A phenylalanine on a β-strand is the most distinctive residue of this site on SsrA-binding protein from Metamycoplasmataceae. Its ring lies near a glycine-containing loop, among a mixture of polar, charged and hydrophobic side chains. The binder was a helical miniprotein of 66 residues.

Target sequence: MPKLIQKNKIVNFDYQIIEKYECGISLMGWEVKSIRAQNVNLKGSFASFKNGELFLSNMHISLYMAVKGDELRARKLLMHKNQLKRIELKQKQQGYTLVPLSIYWNERSKIKIELVLAKGKNKADKRQSEKEKEIDKKIKLYIK

Starting binder: MSEAERRFRRAYRRWRRRTRQLRTPEQVQAHMRFIARRMLKMTPAQARRLQRLFVRLVQKLLRLQQ

Backbone model:
């Protein structure tokens, strides 16, 4: 049975999900050990293409004692090439965003990423931004 | 309101304003990395506000790469 490590719950607030994919991810040994300890955070992460390959950026994996490394390094996502080409085309044509929805152990005890092709909620995003501006103005008036 | 919350609000406004000044994908990615590091140290409410800013940065990155 797949075992969930973490779900990125905020994604559904900001994005309409178009498609979902299972990806492998290239990890260092210390990163696997930290993920076993639940020391991973998907907030603020996203995937993007570089030279036809897909990389997950800004996924945080916590260091532990005596380990040196980059907690936010870009990590290669592993998918079949035909699927990668199709996804890249959709992203470029439709302006879709690739974000991780979850990270989990599959049935073979491999770490996998549930990656979603999604579009931003433009009207909701605009309304939320305007609400934040109004709150900031009101706070300035009251803070003096 | 606490001094810490006041400092966060000033920083948030600066970071939002900076987003408008970014011109290249590399600049946007650098700012996204900076914001992601800040989200790790924030309260849940502050992280949700930074998530909204992060959505804008992702959209800007996609436009600049087209």
């Amino acid at each position: 049975m797949p075992k969930l490590i973490q779900k990125n719950k905020i994604v559904n607030f900001d994005y309409q999900i178009i498609e979902k994919y299972e990806c492998g991810i290239s990890l260092m040994g210390w990163e696997v050990k930290s993920i076993r300890a639940q020391n991973v955070n998907l907030k603020g992460s996203f995937a993007s293409f570089k030279n036809g390959e897909l990389f997950l950026s800004n996924m945080h994996i916590s260091l532990y004692m005596a380990v040196k490394g980059d907690e936010l390094r870009a990590r290669k996502l592993l998918m079949h090439k035909n699927q990668l080409k199709r996804i890249e085309l959709k992203q470029k044509q439709q302006g879709y965003t690739l974000v991780p929805l979850s990270i989990y152990w599959n049935e073979r005890s491999k770490i996998k990423i549930e990656l979603v092709l999604a579009k931003g909620k433009n009207k909701a995003d605009k309304r939320q931004s305007e609400k934040e501006k109004e709150i900031d103005k009101k706070i300035k008036l009251y803070i003096k | 309101m606490s001094e810490a919350e006041r400092r966060f609000r000033r920083a948030y406004r600066r970071w939002r304003r900076r987003t408008r000044q970014l011109r290249t994908p590399e600049q946007v990615q650098a700012h996204m990395r900076f914001i992601a590091r800040r989200m790790l140290k924030m309260t849940p409410a502050q992280a949700r506000r930074l998530q909204r800013l992060f959505v804008r940065l992702v959209q800007k990155l996609l436009r600049l790469q087209q």

All structures and binding effects described here were computed, and none was measured. Each mutant carried one substitution and was compared with the reference, the best design up to that point. The first reference was the starting binder, which the model could not place on the target with confidence.

## Mutant 1: position 32

The first substitution was M to V at position 32, in the binder's second helix, where no contacts could yet be assigned. Engineered into the reference, it loosened predicted binding and was dropped. The placement remained uncertain, so there were no contacts to explain the loss.

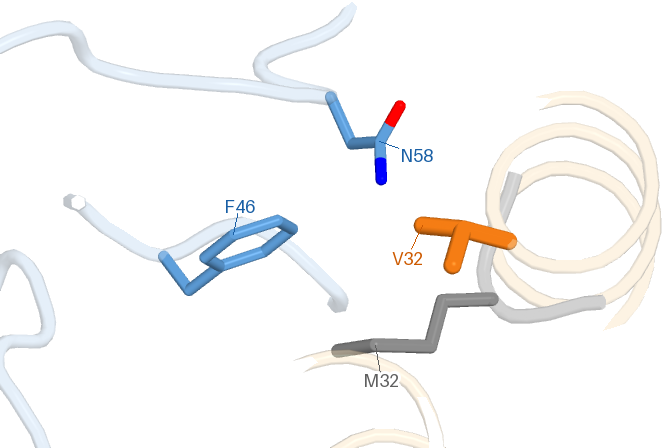
M to V at binder position 32 near target F46 and N58, with the old side chain gray, the new one orange and target residues blue. In every panel, a dashed line is a polar contact in that particular model; the text counts only contacts that most of the models share.

## Mutant 2: position 47

In the third helix, A to T at position 47 replaced an alanine that likewise had no assignable partner. The computed result was a gain in binding, and this mutant became the reference. The binder now had a credible pose, with T47 against target K43. The larger, branched side chain may have supplied a surface for the lysine's aliphatic stem.

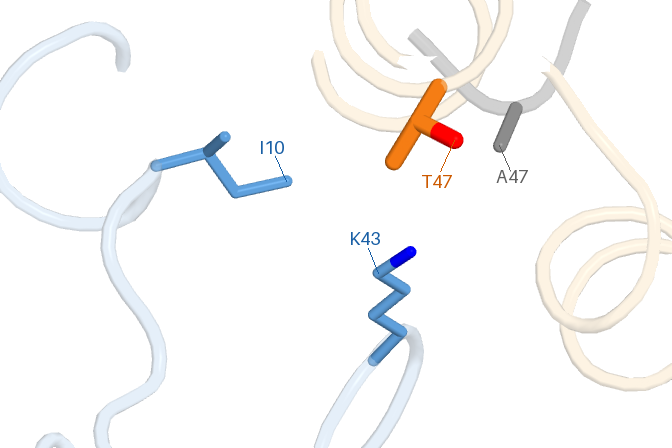
A to T at binder position 47, with target I10 and K43.

## Mutant 3: position 51

Binder Q51, in the third helix, lay against target I10 and D14. Put simply, Q to S at position 51 left the binder predicted to stick about as before, and it was not adopted. Serine still touched I10 and made a hydrogen bond to D14, perhaps offsetting the surface lost by shortening the side chain.

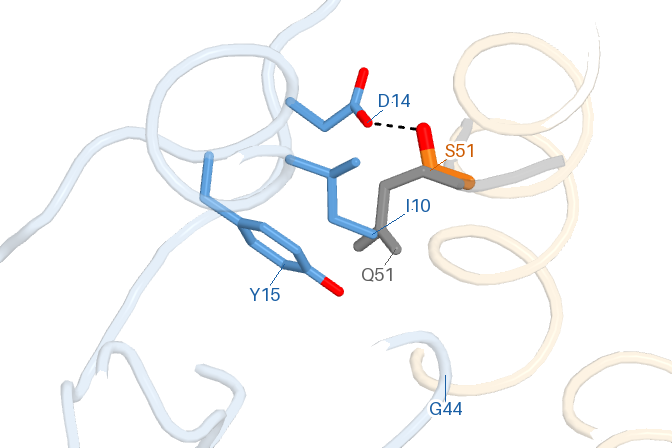
Q to S at binder position 51, with target I10, D14, Y15 and G44.

## Mutant 4: position 33

R to K at position 33 altered a second-helix arginine that rested on target L72. It was expected to weaken binding greatly and was rejected. The pose became unreliable even though lysine kept the charge, suggesting that arginine's reach or its guanidinium group mattered.

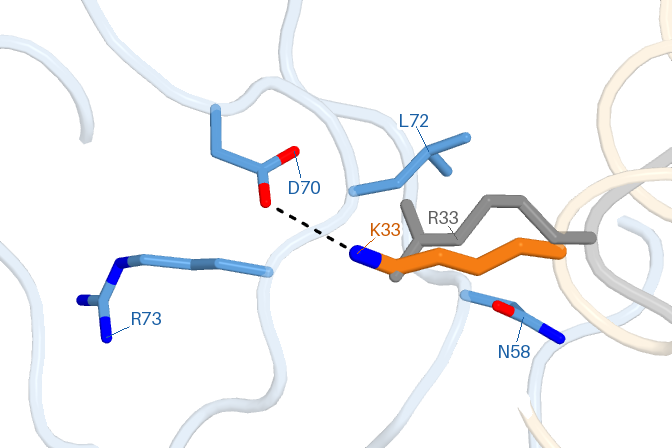
R to K at binder position 33, with target N58, D70, L72 and R73.

## Mutant 5: position 54

Binder F54, in the third helix, covered target G44, S45 and F46. Introducing F to A at position 54 sharply loosened predicted binding, so the reference stood. No dependable pose remained. Glycine leaves the target's backbone exposed, and a methyl group was probably too short to reach it.

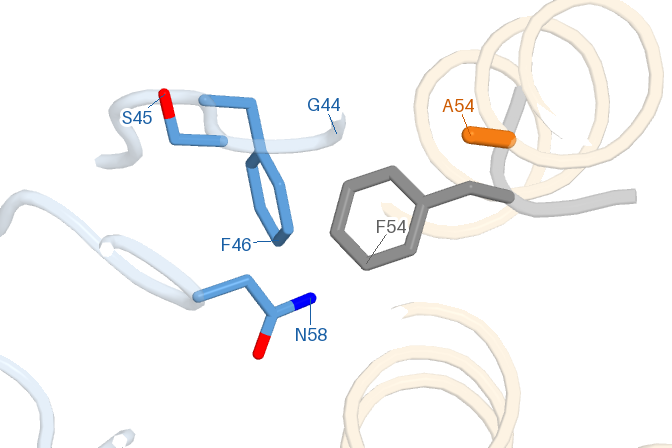
F to A at binder position 54, with target G44, S45, F46 and N58.

## Mutant 6: position 32

With the reference now docked, binder M32 could be seen against target F46. For M to N at position 32, the calculation returned a loss of binding, and methionine stayed. The mutant could not be placed reliably. A short, polar amide was presumably a poor replacement for a flexible thioether beside an aromatic ring.

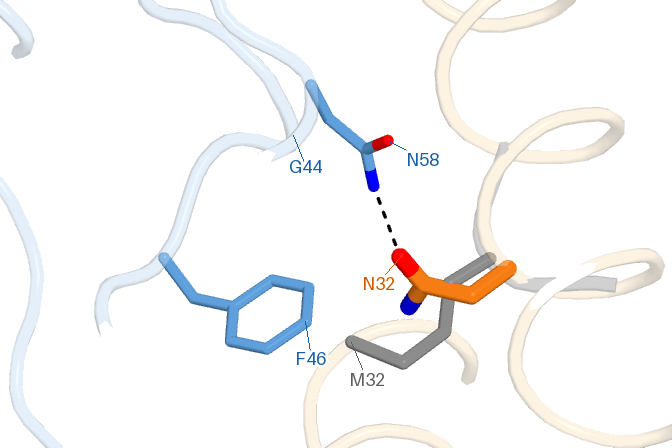
M to N at binder position 32, with target G44, F46 and N58.

## Mutant 7: position 33

R to Q at position 33 exchanged the arginine lying on target L72 for a neutral amide. The binder was predicted to stick far less tightly, and the substitution was discarded. Its pose was again uncertain. Glutamine can donate hydrogen bonds, but it may have lacked the length and charged head group needed here.

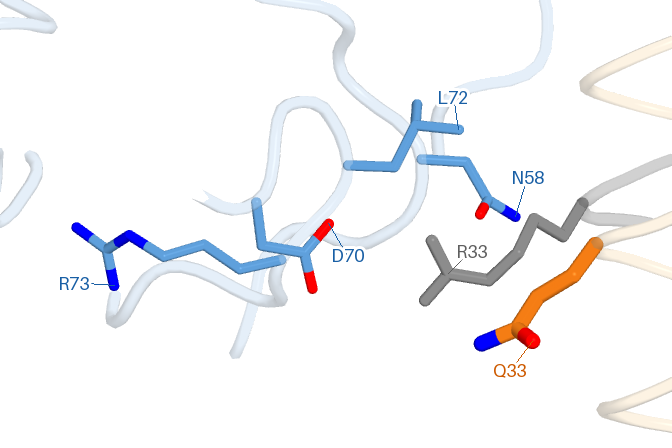
R to Q at binder position 33, with target N58, D70, L72 and R73.

## Mutant 8: position 40

Binder L40, in the second helix, sat against the target's loop residues N41 and H60. L to Q at position 40 was expected to weaken binding and was not kept. Glutamine only grazed those residues, and a new salt bridge from binder R52 to target D14 did not make up the difference. Although both neighbors are polar, they seemed to favor a compact nonpolar partner.

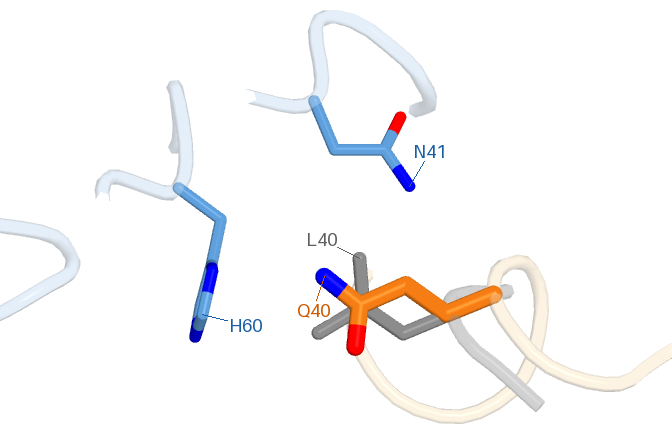
L to Q at binder position 40, with target N41 and H60.

## Mutant 9: position 61

L to R at position 61 replaced a third-helix leucine in contact with target F46. In the model it loosened binding severely, leaving the reference unchanged. The binder no longer docked convincingly, plausibly because a charge had been put into a hydrophobic contact.

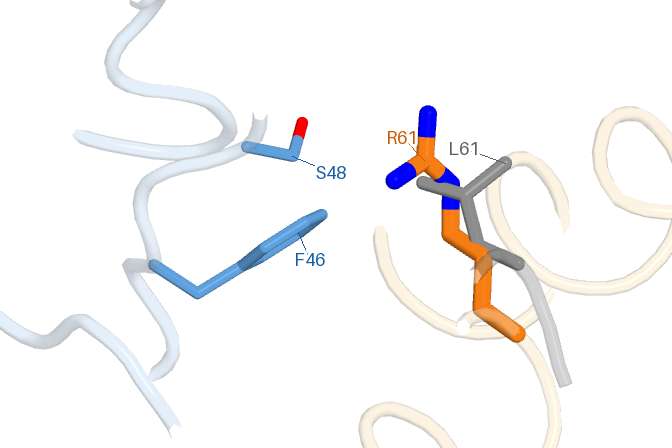
L to R at binder position 61, with target F46 and S48.

## Mutant 10: position 54

F to M at position 54 removed the ring spanning target G44 to F46 but kept a long side chain. Computed binding was roughly level with the reference, which was retained. Methionine touched only G44, and binder A36 lost its own contact with that glycine. Reaching G44 apparently mattered more than being aromatic.

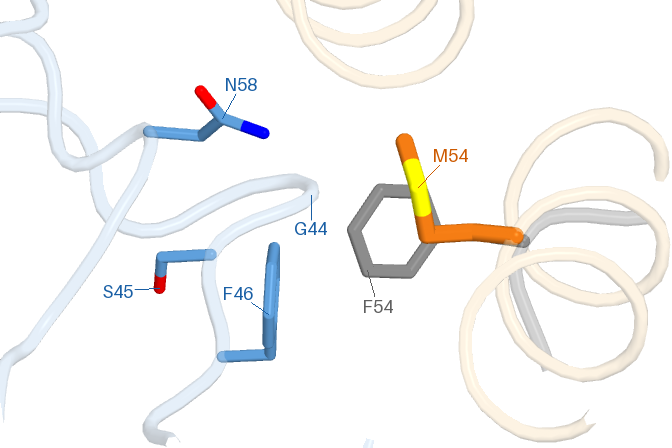
F to M at binder position 54, with target G44, S45, F46 and N58.

## Mutant 11: position 33

R to M at position 33 offered target L72 a hydrophobic neighbor in place of the arginine. This binder was predicted to hold much less tightly and was set aside. It had no trustworthy pose. Since lysine, glutamine and methionine had all fared badly, the guanidinium group seemed the likely requirement, though the L72 contact alone did not show why.

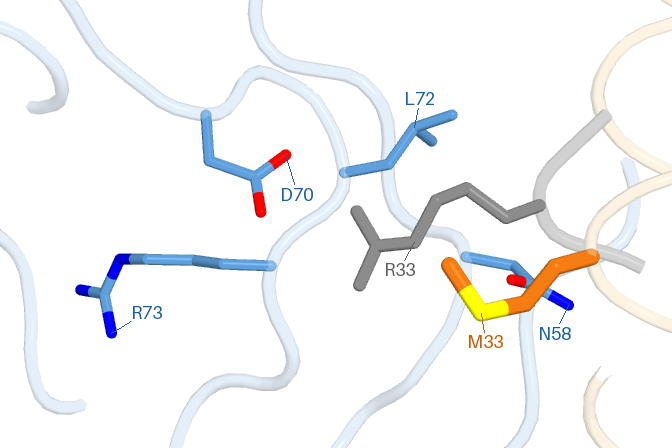
R to M at binder position 33, with target N58, D70, L72 and R73.

## Mutant 12: position 61

L to F at position 61 enlarged the binder leucine that met target F46. It was expected to improve binding greatly, and the mutant became the reference, carrying T47 with it. F61 had the same partner as the leucine. A broader, ring-to-ring contact probably explained the gain, consistent with the poor showing of charged arginine here.

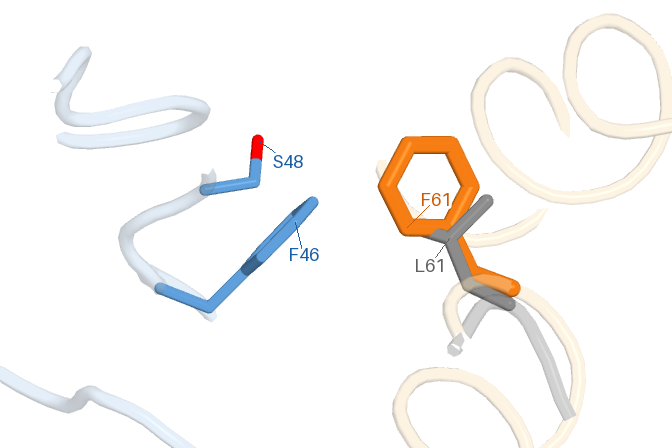
L to F at binder position 61, with target F46 and S48.

## Mutant 13: position 32

M to N at position 32 was tried again in the new reference, where the methionine still leaned on target F46. It loosened predicted binding drastically and was rejected. Asparagine only brushed target F46 and N58, and the pose shifted. Binder R16 gained a salt bridge to target D136 and binder R52 met target Q128, while binder T47 and V58 parted from target K43 and T97, respectively. Methionine thus seemed to help hold the whole binder in register.

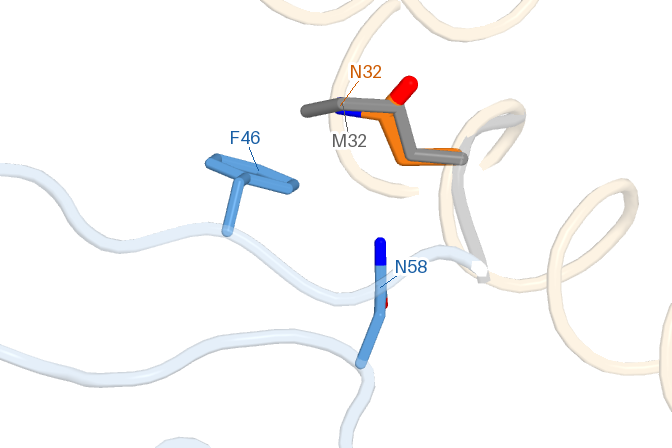
M to N at binder position 32, with target F46 and N58 and the old binder superimposed on the new pose.

## Mutant 14: position 40

L to S at position 40 shortened the side chain resting on target N41 and H60. The prediction was a large loss of binding, so leucine remained. Serine made no consistent contact, and the binder also lost the contacts of its A36 with target G44, its F54 with target F46 and its V58 with target T97. As with glutamine, removing leucine's nonpolar bulk appeared costly, this time well beyond the position itself.

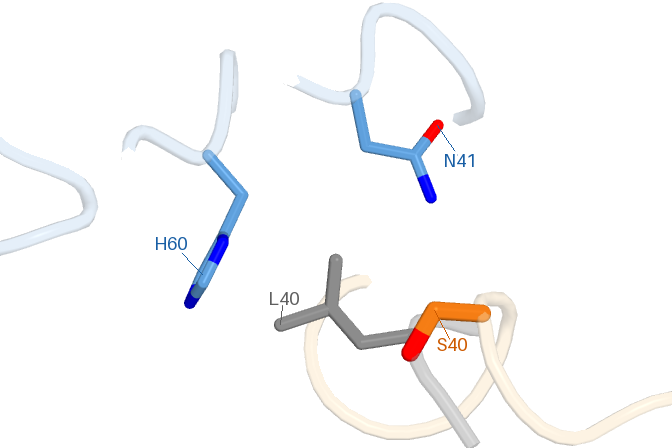
L to S at binder position 40, with target N41 and H60.

## Mutant 15: position 58

Binder V58, in the third helix, touched target F46 and T97. With V to I at position 58, the binder was predicted to stick more tightly, and this became the reference. Isoleucine kept both partners, its extra carbon perhaps filling the space better. Elsewhere, binder Q29 hydrogen-bonded to target S57, binder R48 met target I10, and binder Q51 hydrogen-bonded to the I10 backbone. Binder A36 left target G44 and binder F54 left target F46, so some of the gain may have reflected a resettled interface.

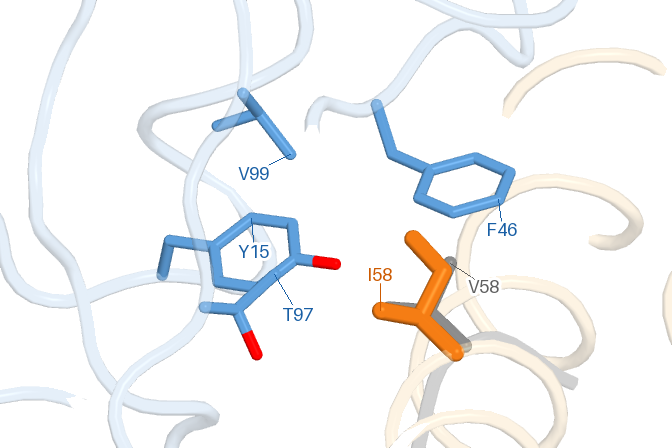
V to I at binder position 58, with target Y15, F46, T97 and V99.

## Mutant 16: position 29

Q to M at position 29, in the second helix, removed the amide that hydrogen-bonded to target S57. It was expected to leave binding about as it was and was not carried forward. Methionine lay against target F46 and S57, apparently trading the hydrogen bond for packing of similar value.

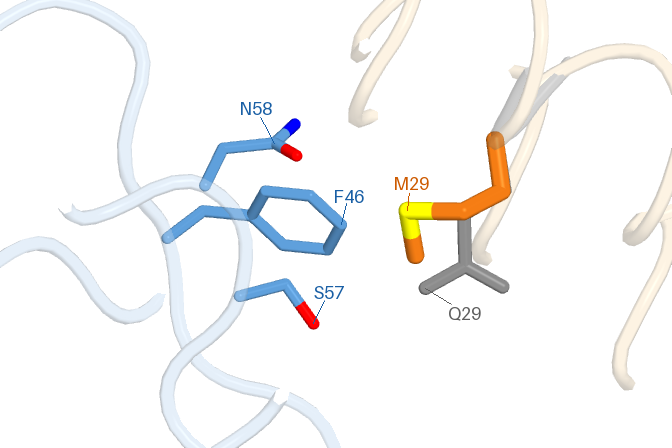
Q to M at binder position 29, with target F46, S57 and N58.

## Mutant 17: position 54

By now binder F54 touched only target G44. Built into this reference, F to N at position 54 tightened predicted binding and was adopted. Asparagine stayed against G44 and hydrogen-bonded to its backbone, although the contacts that binder Q29, R48 and Q51 had gained with I58 disappeared. Alanine had probably fallen short of the glycine, whereas phenylalanine and methionine could cover it, and asparagine could also satisfy its exposed backbone.

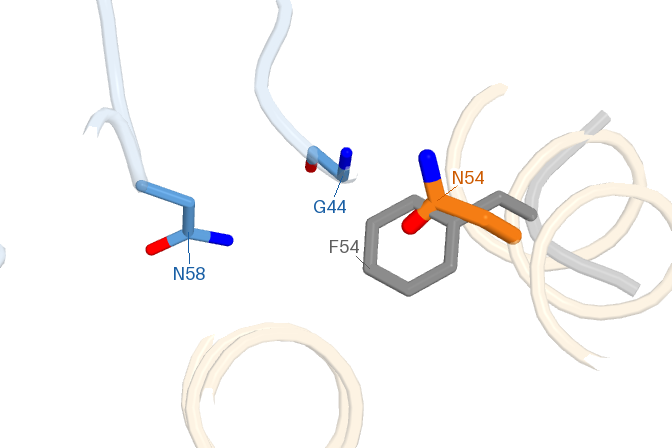
F to N at binder position 54, with target G44 and N58.

## Mutant 18: position 32

M to F at position 32 put a ring where methionine met target F46. Computed binding fell far below that of the reference, and methionine was kept. F32 touched target F46 and N58, and binder A36 reached target L72, so the contacts did not explain the loss. Taken with valine and asparagine, the result suggested a need for methionine's slender, flexible shape.

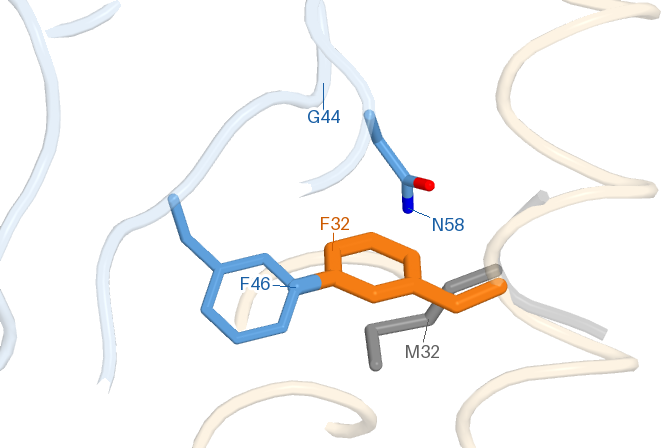
M to F at binder position 32, with target G44, F46 and N58.

## Mutant 19: position 47

T to V at position 47 swapped a hydroxyl for a methyl on the residue beside target K43. The binder was predicted to stick about as well as before, and threonine stayed. Valine kept the K43 contact, implying that the earlier gain over alanine owed more to branched bulk than to the hydroxyl.

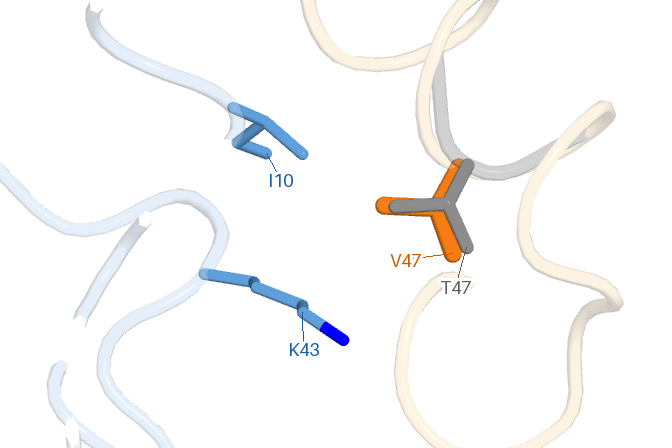
T to V at binder position 47, with target I10 and K43.

## The final design

The best design was mutant 17, which combined A to T at position 47, F to N at position 54, V to I at position 58 and L to F at position 61. Its predicted binding was far better than that of the starting binder, and its interface was modelled with confidence.

Final binder: MSEAERRFRRAYRRWRRRTRQLRTPEQVQAHMRFIARRMLKMTPAQTRRLQRLNVRLIQKFLRLQQ

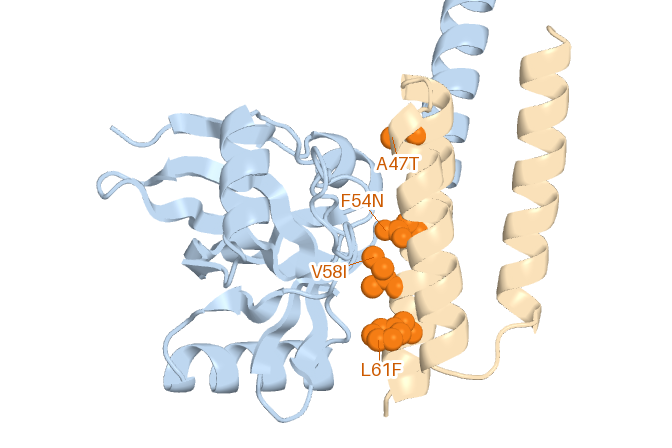
The whole final complex, with the target pale blue, the binder pale orange and the side chains that differ from the start as orange spheres.

## What this target wanted

The predictions favored a hydrophobic cluster around target F46, made of methionine at binder position 32, phenylalanine at 61 and isoleucine at 58, which also reached target T97. Beside it, they favored asparagine at binder position 54 to engage the backbone of target G44, leucine at 40 against target N41 and H60, and a small branched residue at 47 against target K43.

They also strongly favored arginine at binder position 33. In the final model it lay on target L72, hydrogen-bonded to that residue's backbone and formed a salt bridge with target D70, a combination that may explain why no replacement served.

Binder positions 29 and 51 each tolerated the alternative tried. Binder A36, R37, M39, R48 and V55 also touched the target in the final model but were never varied. The substitutions the predictions argued against were valine, asparagine or phenylalanine at 32, lysine, glutamine or methionine at 33, polar residues at 40, alanine at 54 and arginine at 61.